Client: My target is a DUF262 domain-containing protein from Actinomycetes. The site mixes small alanines and larger greasy side chains with exposed acids, so a binder has to cover nonpolar surface without stranding charges. How can a nanobody manage that?

The target sequence: MSSLKEKPTAATFDVEALVAAAWNGEIRVPHFQRGFRWAREDVRRLFDSIVKGYPVGSLLLWERPAAQQQVTLGALHFDAPATDAAQWVVDGQQRITALANALHPSGQSDQKFALSYNLKNGKFISSPPTADPMVIPLPIVLSPADPEMVRPVPRDCGAP

The starting nanobody: QVQLVETGGGLVQAGGSLRLSCATSGFTFSLYAMGWYRQAPGKERELVASISILGSTNYADSVKGRFTISRDNAKNTISLEMNSLKPDDTAVYYCNIRNGYDSDYENWGQGTQVTVSS

Consultant: We can take it variant by variant, numbering each chain sequentially rather than by an antibody scheme. Every structure and binding outcome here is a computer prediction, not a measurement.

Client: Start with L to F at position 54 in the binder's CDR2. The leucine rests against target A21 and I27, and its backbone hydrogen-bonds to E26. Does the predicted association become less stable?

Consultant: Yes, much less stable than for the starting design. No reliable docking emerges, perhaps because a rigid ring fits poorly where the leucine sits.

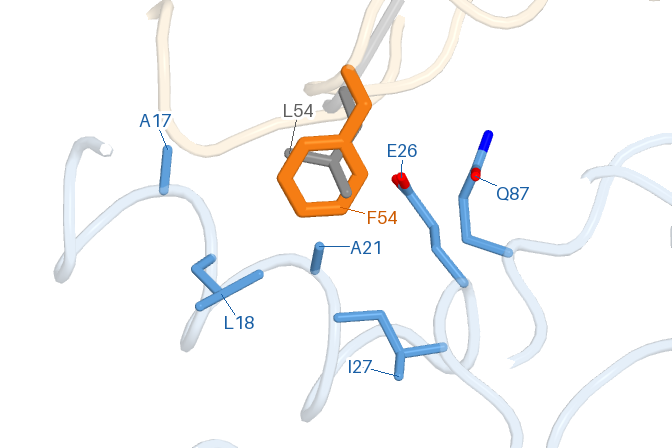
L to F at position 54, overlaid on the earlier pose near target A21, E26 and I27, with the old side chain gray, the new one orange and target residues blue. The close-ups each come from a single predicted structure, whose polar contacts are dashed; the discussion ignores those that don't recur across predictions.

Client: Next is Y to R at position 101 in CDR3. The tyrosine contacts target W23, F78 and V153 and hydrogen-bonds to the W23 backbone. Is the predicted effect enhancing, neutral or detrimental?

Consultant: Neutral, so the starting design stays. The binder shifts, and arginine only grazes target R151, V153 and P154. The aromatic contacts seem dispensable, possibly because the binder can settle differently.

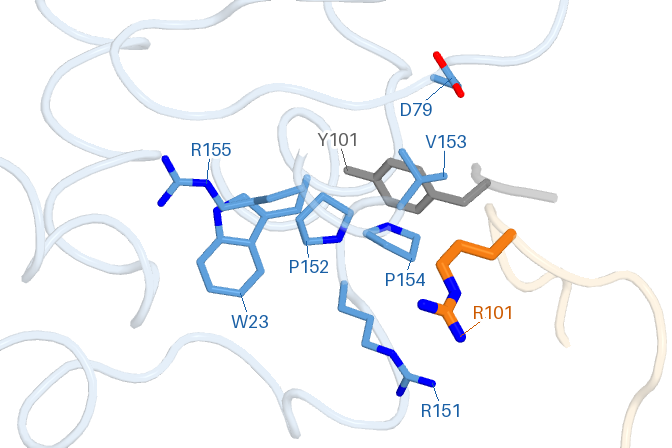
Y to R at position 101, near target W23, R151, V153 and P154.

Client: Take F to H at position 27 in CDR1, with G to Y at position 100 in CDR3. F27 lies against target M149, and the G100 backbone hydrogen-bonds to target N24. Is the modelled binder less effective?

Consultant: No, it is predicted to be about equally effective, and neither mutation is kept. In a shifted pose, histidine has no lasting contact, while tyrosine retains the backbone bond and reaches target P81. A loss and a gain may cancel.

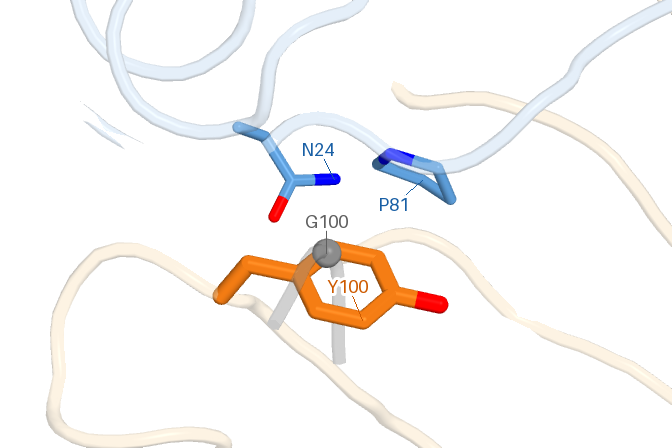
G to Y at position 100, beside target N24 and P81.

Client: What about S to N at position 56 in CDR2, with Y to G at position 101? The serine hydrogen-bonds to target E63 and Q87, and the tyrosine leans on W23, F78 and V153. Would you expect that to raise or lower binding?

Consultant: Lower it sharply, most likely, with no dependable placement on the target. Asparagine may crowd its neighbors, and glycine may loosen CDR3, but their effects cannot be separated.

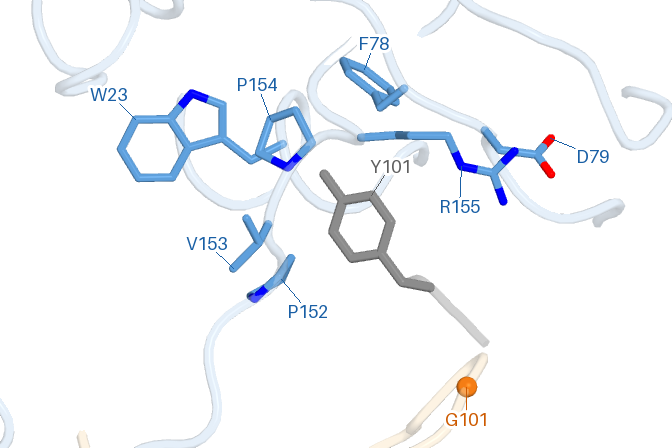
Y to G at position 101, overlaid on the earlier pose near target W23, F78 and V153.

Client: Now S to T at position 56 alone, changing that same partner of target E63 and Q87. Is predicted binding preserved?

Consultant: No, it is reduced, and the binder's position becomes uncertain. Threonine still offers a hydroxyl, so I suspect there is little room for its extra methyl.

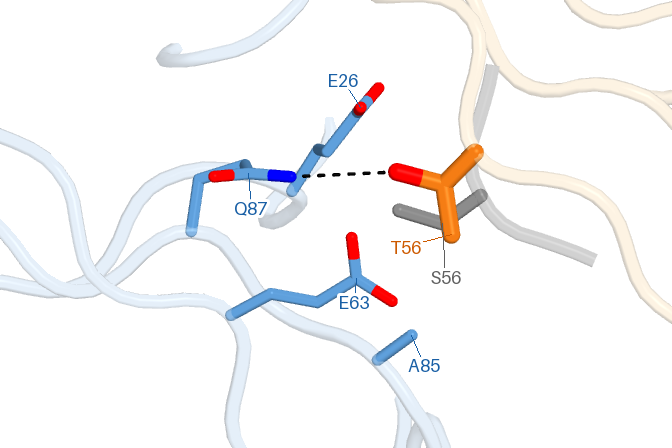
S to T at position 56, near target E63, A85 and Q87.

Client: In CDR1, consider Y to I at position 32 with A to V at position 33. Y32 contacts target M149, V150 and R151 and hydrogen-bonds to the V150 backbone; A33 just brushes N24 and E26. Does modelled affinity fall?

Consultant: Yes, it seems to fall steeply, leaving no convincing complex. Losing the broad ring could be responsible, as could putting two beta-branched residues side by side.

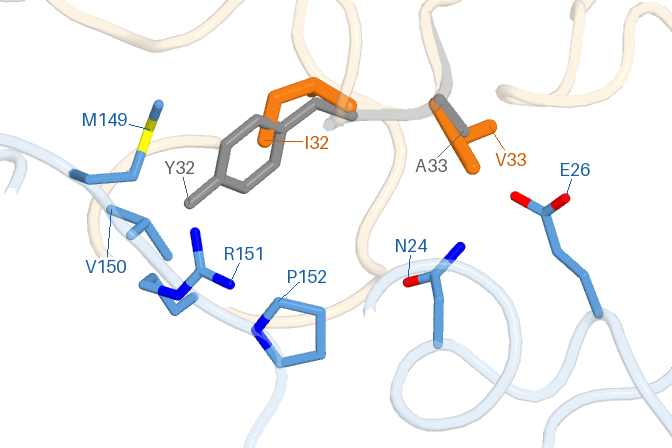
Y to I at position 32 and A to V at position 33, overlaid on the earlier pose near target N24, E26, M149 and V150.

Client: Suppose L to F at position 54 comes with Y to L at position 101, replacing the residues against target A21 and I27 and against W23, F78 and V153. Is the association less stable?

Consultant: Yes, it is predicted to be far less stable, with no reliable docking. The phenylalanine does that alone, so we learn little about leucine at 101.

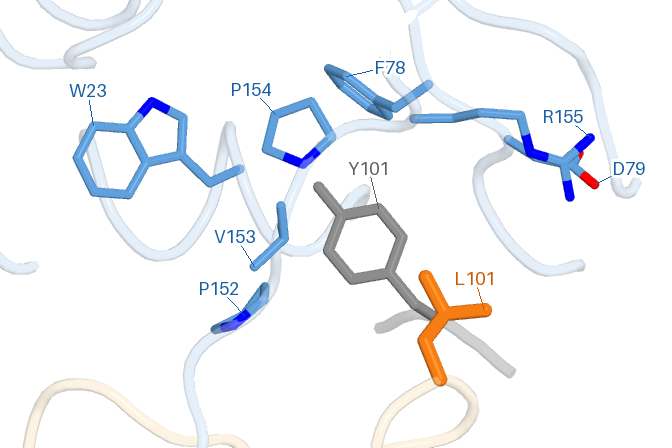
Y to L at position 101, overlaid on the earlier pose near target W23, F78 and V153.

Client: How would you classify I to V at position 53 in CDR2? The isoleucine touches target A17, A20, A21, N24 and E26, with a backbone hydrogen bond to E26.

Consultant: Strongly detrimental in the prediction, and the binder finds no clear seat. Alanines leave a shallow nonpolar patch on a helix, and isoleucine probably fills it so closely that even one carbon matters.

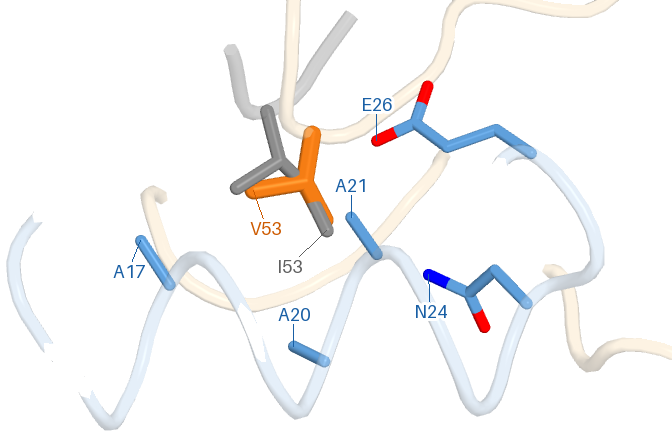
I to V at position 53, facing target A17, A20 and A21.

Client: Next come S to G at position 56 and D to Y at position 102 in CDR3. S56 bonds to target E63 and Q87, while D102 has no stable partner. Is this binder less effective?

Consultant: No, it is predicted to be more effective, and becomes the best design so far, carrying both mutations forward. Glycine skims target E63 and A85, and tyrosine skims P152, P154 and R155. Binder N58 now hydrogen-bonds to the target D84 backbone, and framework K64 forms a salt bridge with D84, though a few nonpolar contacts disappear. Glycine may let CDR2 settle closer, or shedding an acid may suit this acidic site; neither mutation can take sole credit.

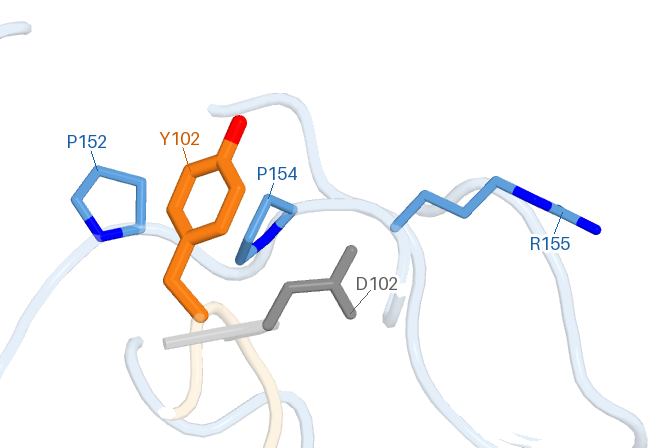
D to Y at position 102 near target P152, P154 and R155, with the old binder overlaid on the new pose.

Client: On that design, would S to R at position 30 in CDR1 be expected to raise or lower binding? The serine makes no consistent contact.

Consultant: Raise it, most likely, so this is now the best design so far. Arginine forms salt bridges with target D14 and E16. Its long, positive side chain presumably reaches acids that serine cannot.

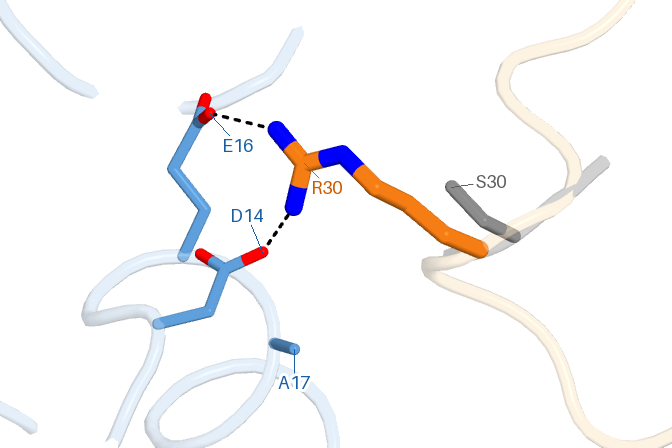
S to R at position 30, beside target D14 and E16.

Client: Then Y to W at position 101, where the tyrosine now lies along target N24, F78, D79, A80 and P81. Is modelled binding preserved?

Consultant: Yes, essentially preserved, and tyrosine stays. Tryptophan sits against target W23 and N24 instead, apparently trading one surface for another.

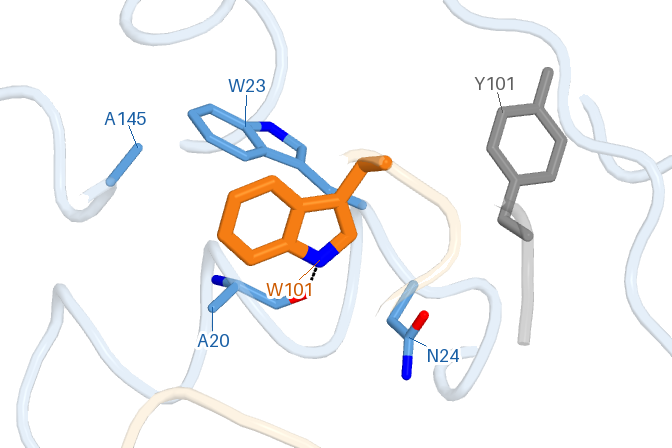
Y to W at position 101 near target W23 and N24, with the old binder overlaid on the new pose.

Client: Consider I to W at position 53 with L to R at position 54. I53 covers the target's alanine patch, L54 touches A21 and Q87, and both backbones bond to E26. Does predicted affinity decrease?

Consultant: Yes, it seems to drop greatly, and no trustworthy arrangement remains. Tryptophan may be too bulky, and arginine may bring charge onto nonpolar surface; either could suffice.

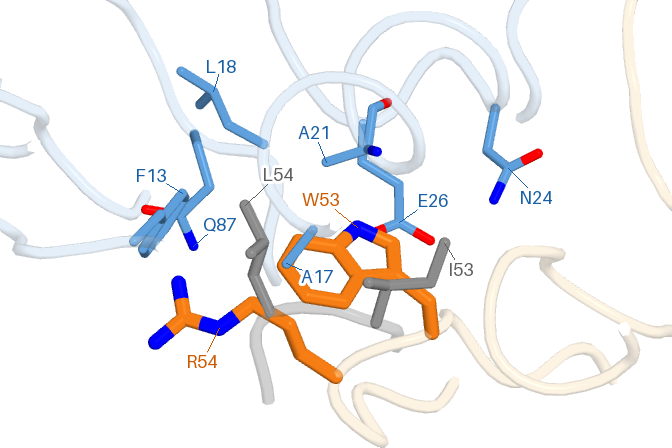
I to W at position 53 and L to R at position 54, near target A17, A21, E26 and Q87.

Client: What of S to G at position 52 in CDR2, with G to H at position 100? The serine touches and hydrogen-bonds to target E26, and the glycine now only brushes N24. Does the association become less stable?

Consultant: No, it is predicted to become more stable, and both mutations join the best design so far. G52 hardly meets target E26, H100 makes a backbone bond to N24 and lies against P81, and binder L54 regains target I27. Tyrosine at 100 makes the same contacts in a variant with no net gain, so the extra room at 52 may matter too.

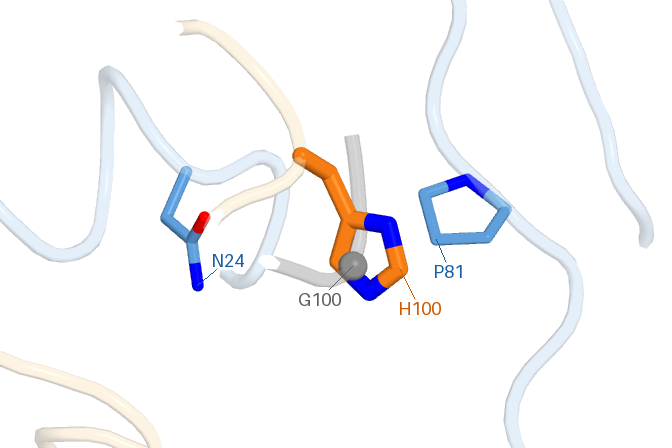
G to H at position 100, beside target N24 and P81.

Client: Classify F to H at position 27 together with G to D at position 52. F27 now grazes target D146 and M149, and G52 grazes E26.

Consultant: Severely detrimental, as modelled, with no credible docking. An earlier variant tolerates H27, so I mainly suspect the aspartate, which would put a negative charge beside target E26.

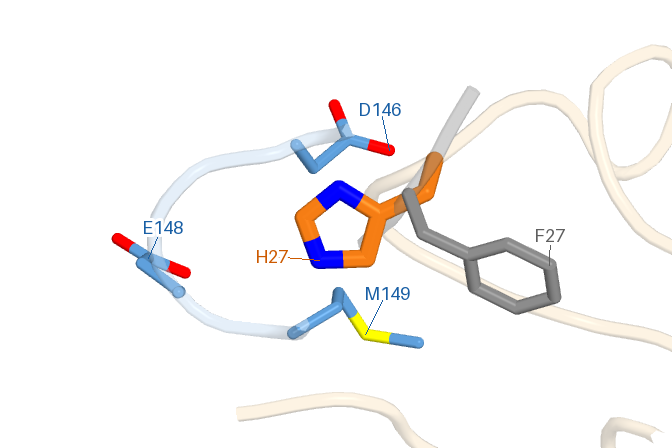
F to H at position 27, overlaid on the earlier pose near target D146, E148 and M149.

Client: Does Y to F at position 32 make the modelled binder less effective? The tyrosine currently hydrogen-bonds to target D146 and rests against D146 and M149.

Consultant: No, it is predicted to be about as effective, so tyrosine remains. The binder shifts: phenylalanine meets target S143 and P144, and binder V2 and I97 move from target M149 to P144. New nonpolar contacts may offset the missing hydroxyl.

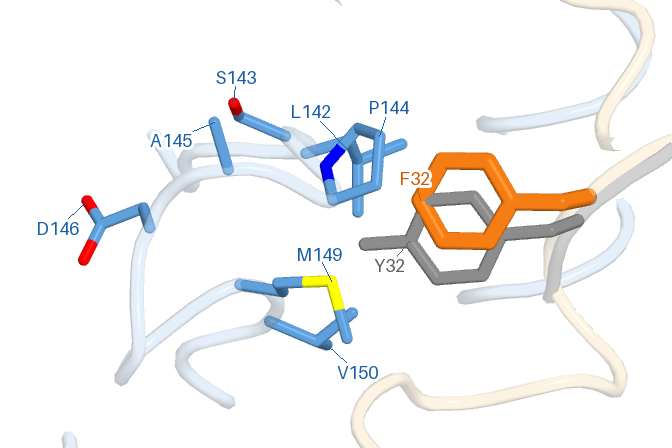
Y to F at position 32, near target S143, P144, D146 and M149.

Client: Take F to K at position 27 with N to T at position 58 in CDR2. F27 lightly touches target D146 and M149, and N58 bonds to the D84 backbone. Should predicted binding rise or fall?

Consultant: Fall, most likely. Threonine keeps that bond, lies against target D84 and adds a bond to T83, but lysine finds no partner, and the shifted pose takes binder H100 off target P81. The contacts do not clearly explain the loss; F27 may help support CDR1.

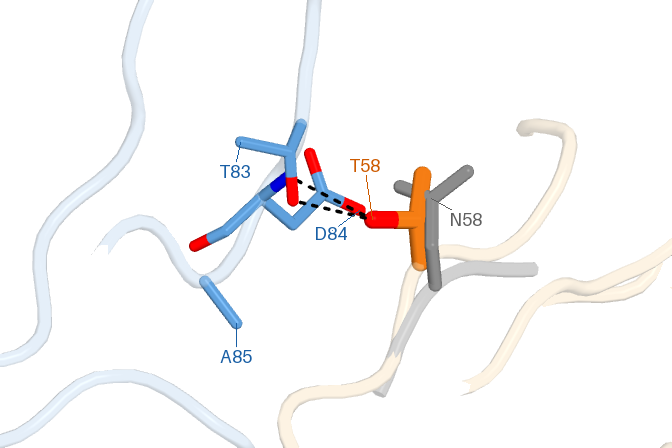
N to T at position 58, near target T83, D84 and A85.

Client: Now L to W at position 54 with Y to G at position 101. L54 contacts target A21, I27 and Q87 and bonds to E26; Y101 contacts W23, N24 and F78, with a backbone bond to R155. Is binding preserved?

Consultant: No, it is predicted to be greatly reduced. Tryptophan keeps the leucine's contacts and adds target F13, L18 and L61, yet glycine holds nothing, and the binder moves, breaking its N58 bond to target D84. The ring may displace the loop, though the glycine could be equally responsible.

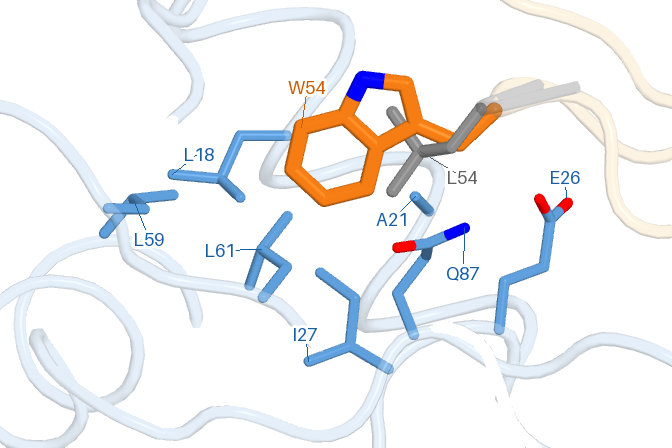
L to W at position 54, among target L18, A21, I27, L61 and Q87.

Client: What about T to N at position 28 in CDR1, with I to R at position 53? T28 hydrogen-bonds to target D146 through side chain and backbone, and I53 covers A17, A20 and A21. Does modelled affinity decrease?

Consultant: Yes, it seems to decrease heavily. In a shifted pose, asparagine has no lasting contact, and arginine leaves the alanines to graze target F13. Charge probably suits that patch poorly, although losing the D146 bonds may contribute.

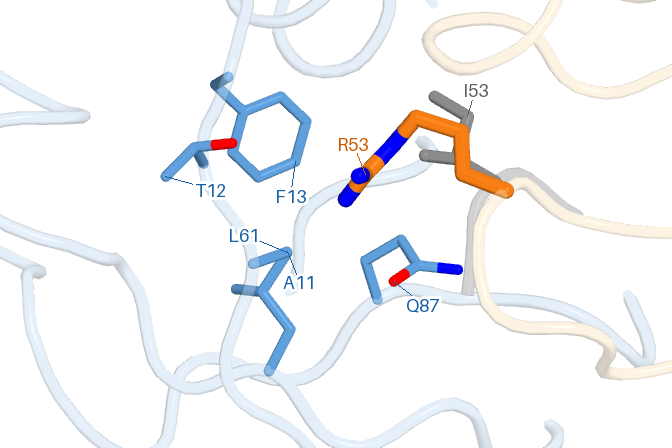
I to R at position 53 near target F13, L61 and Q87, with the old binder overlaid on the new pose.

Client: Which design comes out best overall?

Consultant: The one combining S to R at position 30, S to G at positions 52 and 56, G to H at position 100 and D to Y at position 102. It is predicted to bind far better than the start, with a confidently modelled interface.

Its sequence: QVQLVETGGGLVQAGGSLRLSCATSGFTFRLYAMGWYRQAPGKERELVASIGILGGTNYADSVKGRFTISRDNAKNTISLEMNSLKPDDTAVYYCNIRNHYYSDYENWGQGTQVTVSS

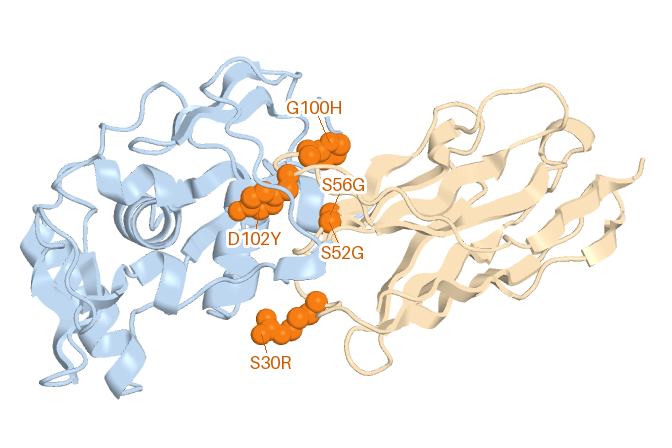
The final complex, with the target pale blue, the binder pale orange and side chains that differ from the start as orange spheres.

Client: So what does this target want from a binder?

Consultant: The predictions favor a closely fitted aliphatic center: binder I53 and L54 over target A17, A20, A21 and I27, with backbone bonds to E26 and binder L31 alongside. Around it they favor partners for the target's acids: R30 for D14 and E16, T28 and Y32 for D146, and N58 and K64 for D84. Only the arginine's benefit is isolated.

They also favor glycines at binder positions 52 and 56, each arriving with a CDR3 ring: H100 against target P81, and Y102, which ends up against W23 and V150. Binder V2, I97 and Y105 cover target M149. Position 32 accepts either tyrosine or phenylalanine, and 101 accepts tyrosine, tryptophan or arginine.

They argue against shortening I53, putting phenylalanine at 54 or enlarging 56. On the weaker evidence of paired mutations, they also disfavor tryptophan or arginine at 53 and 54, an acid at 52 and glycine at 101.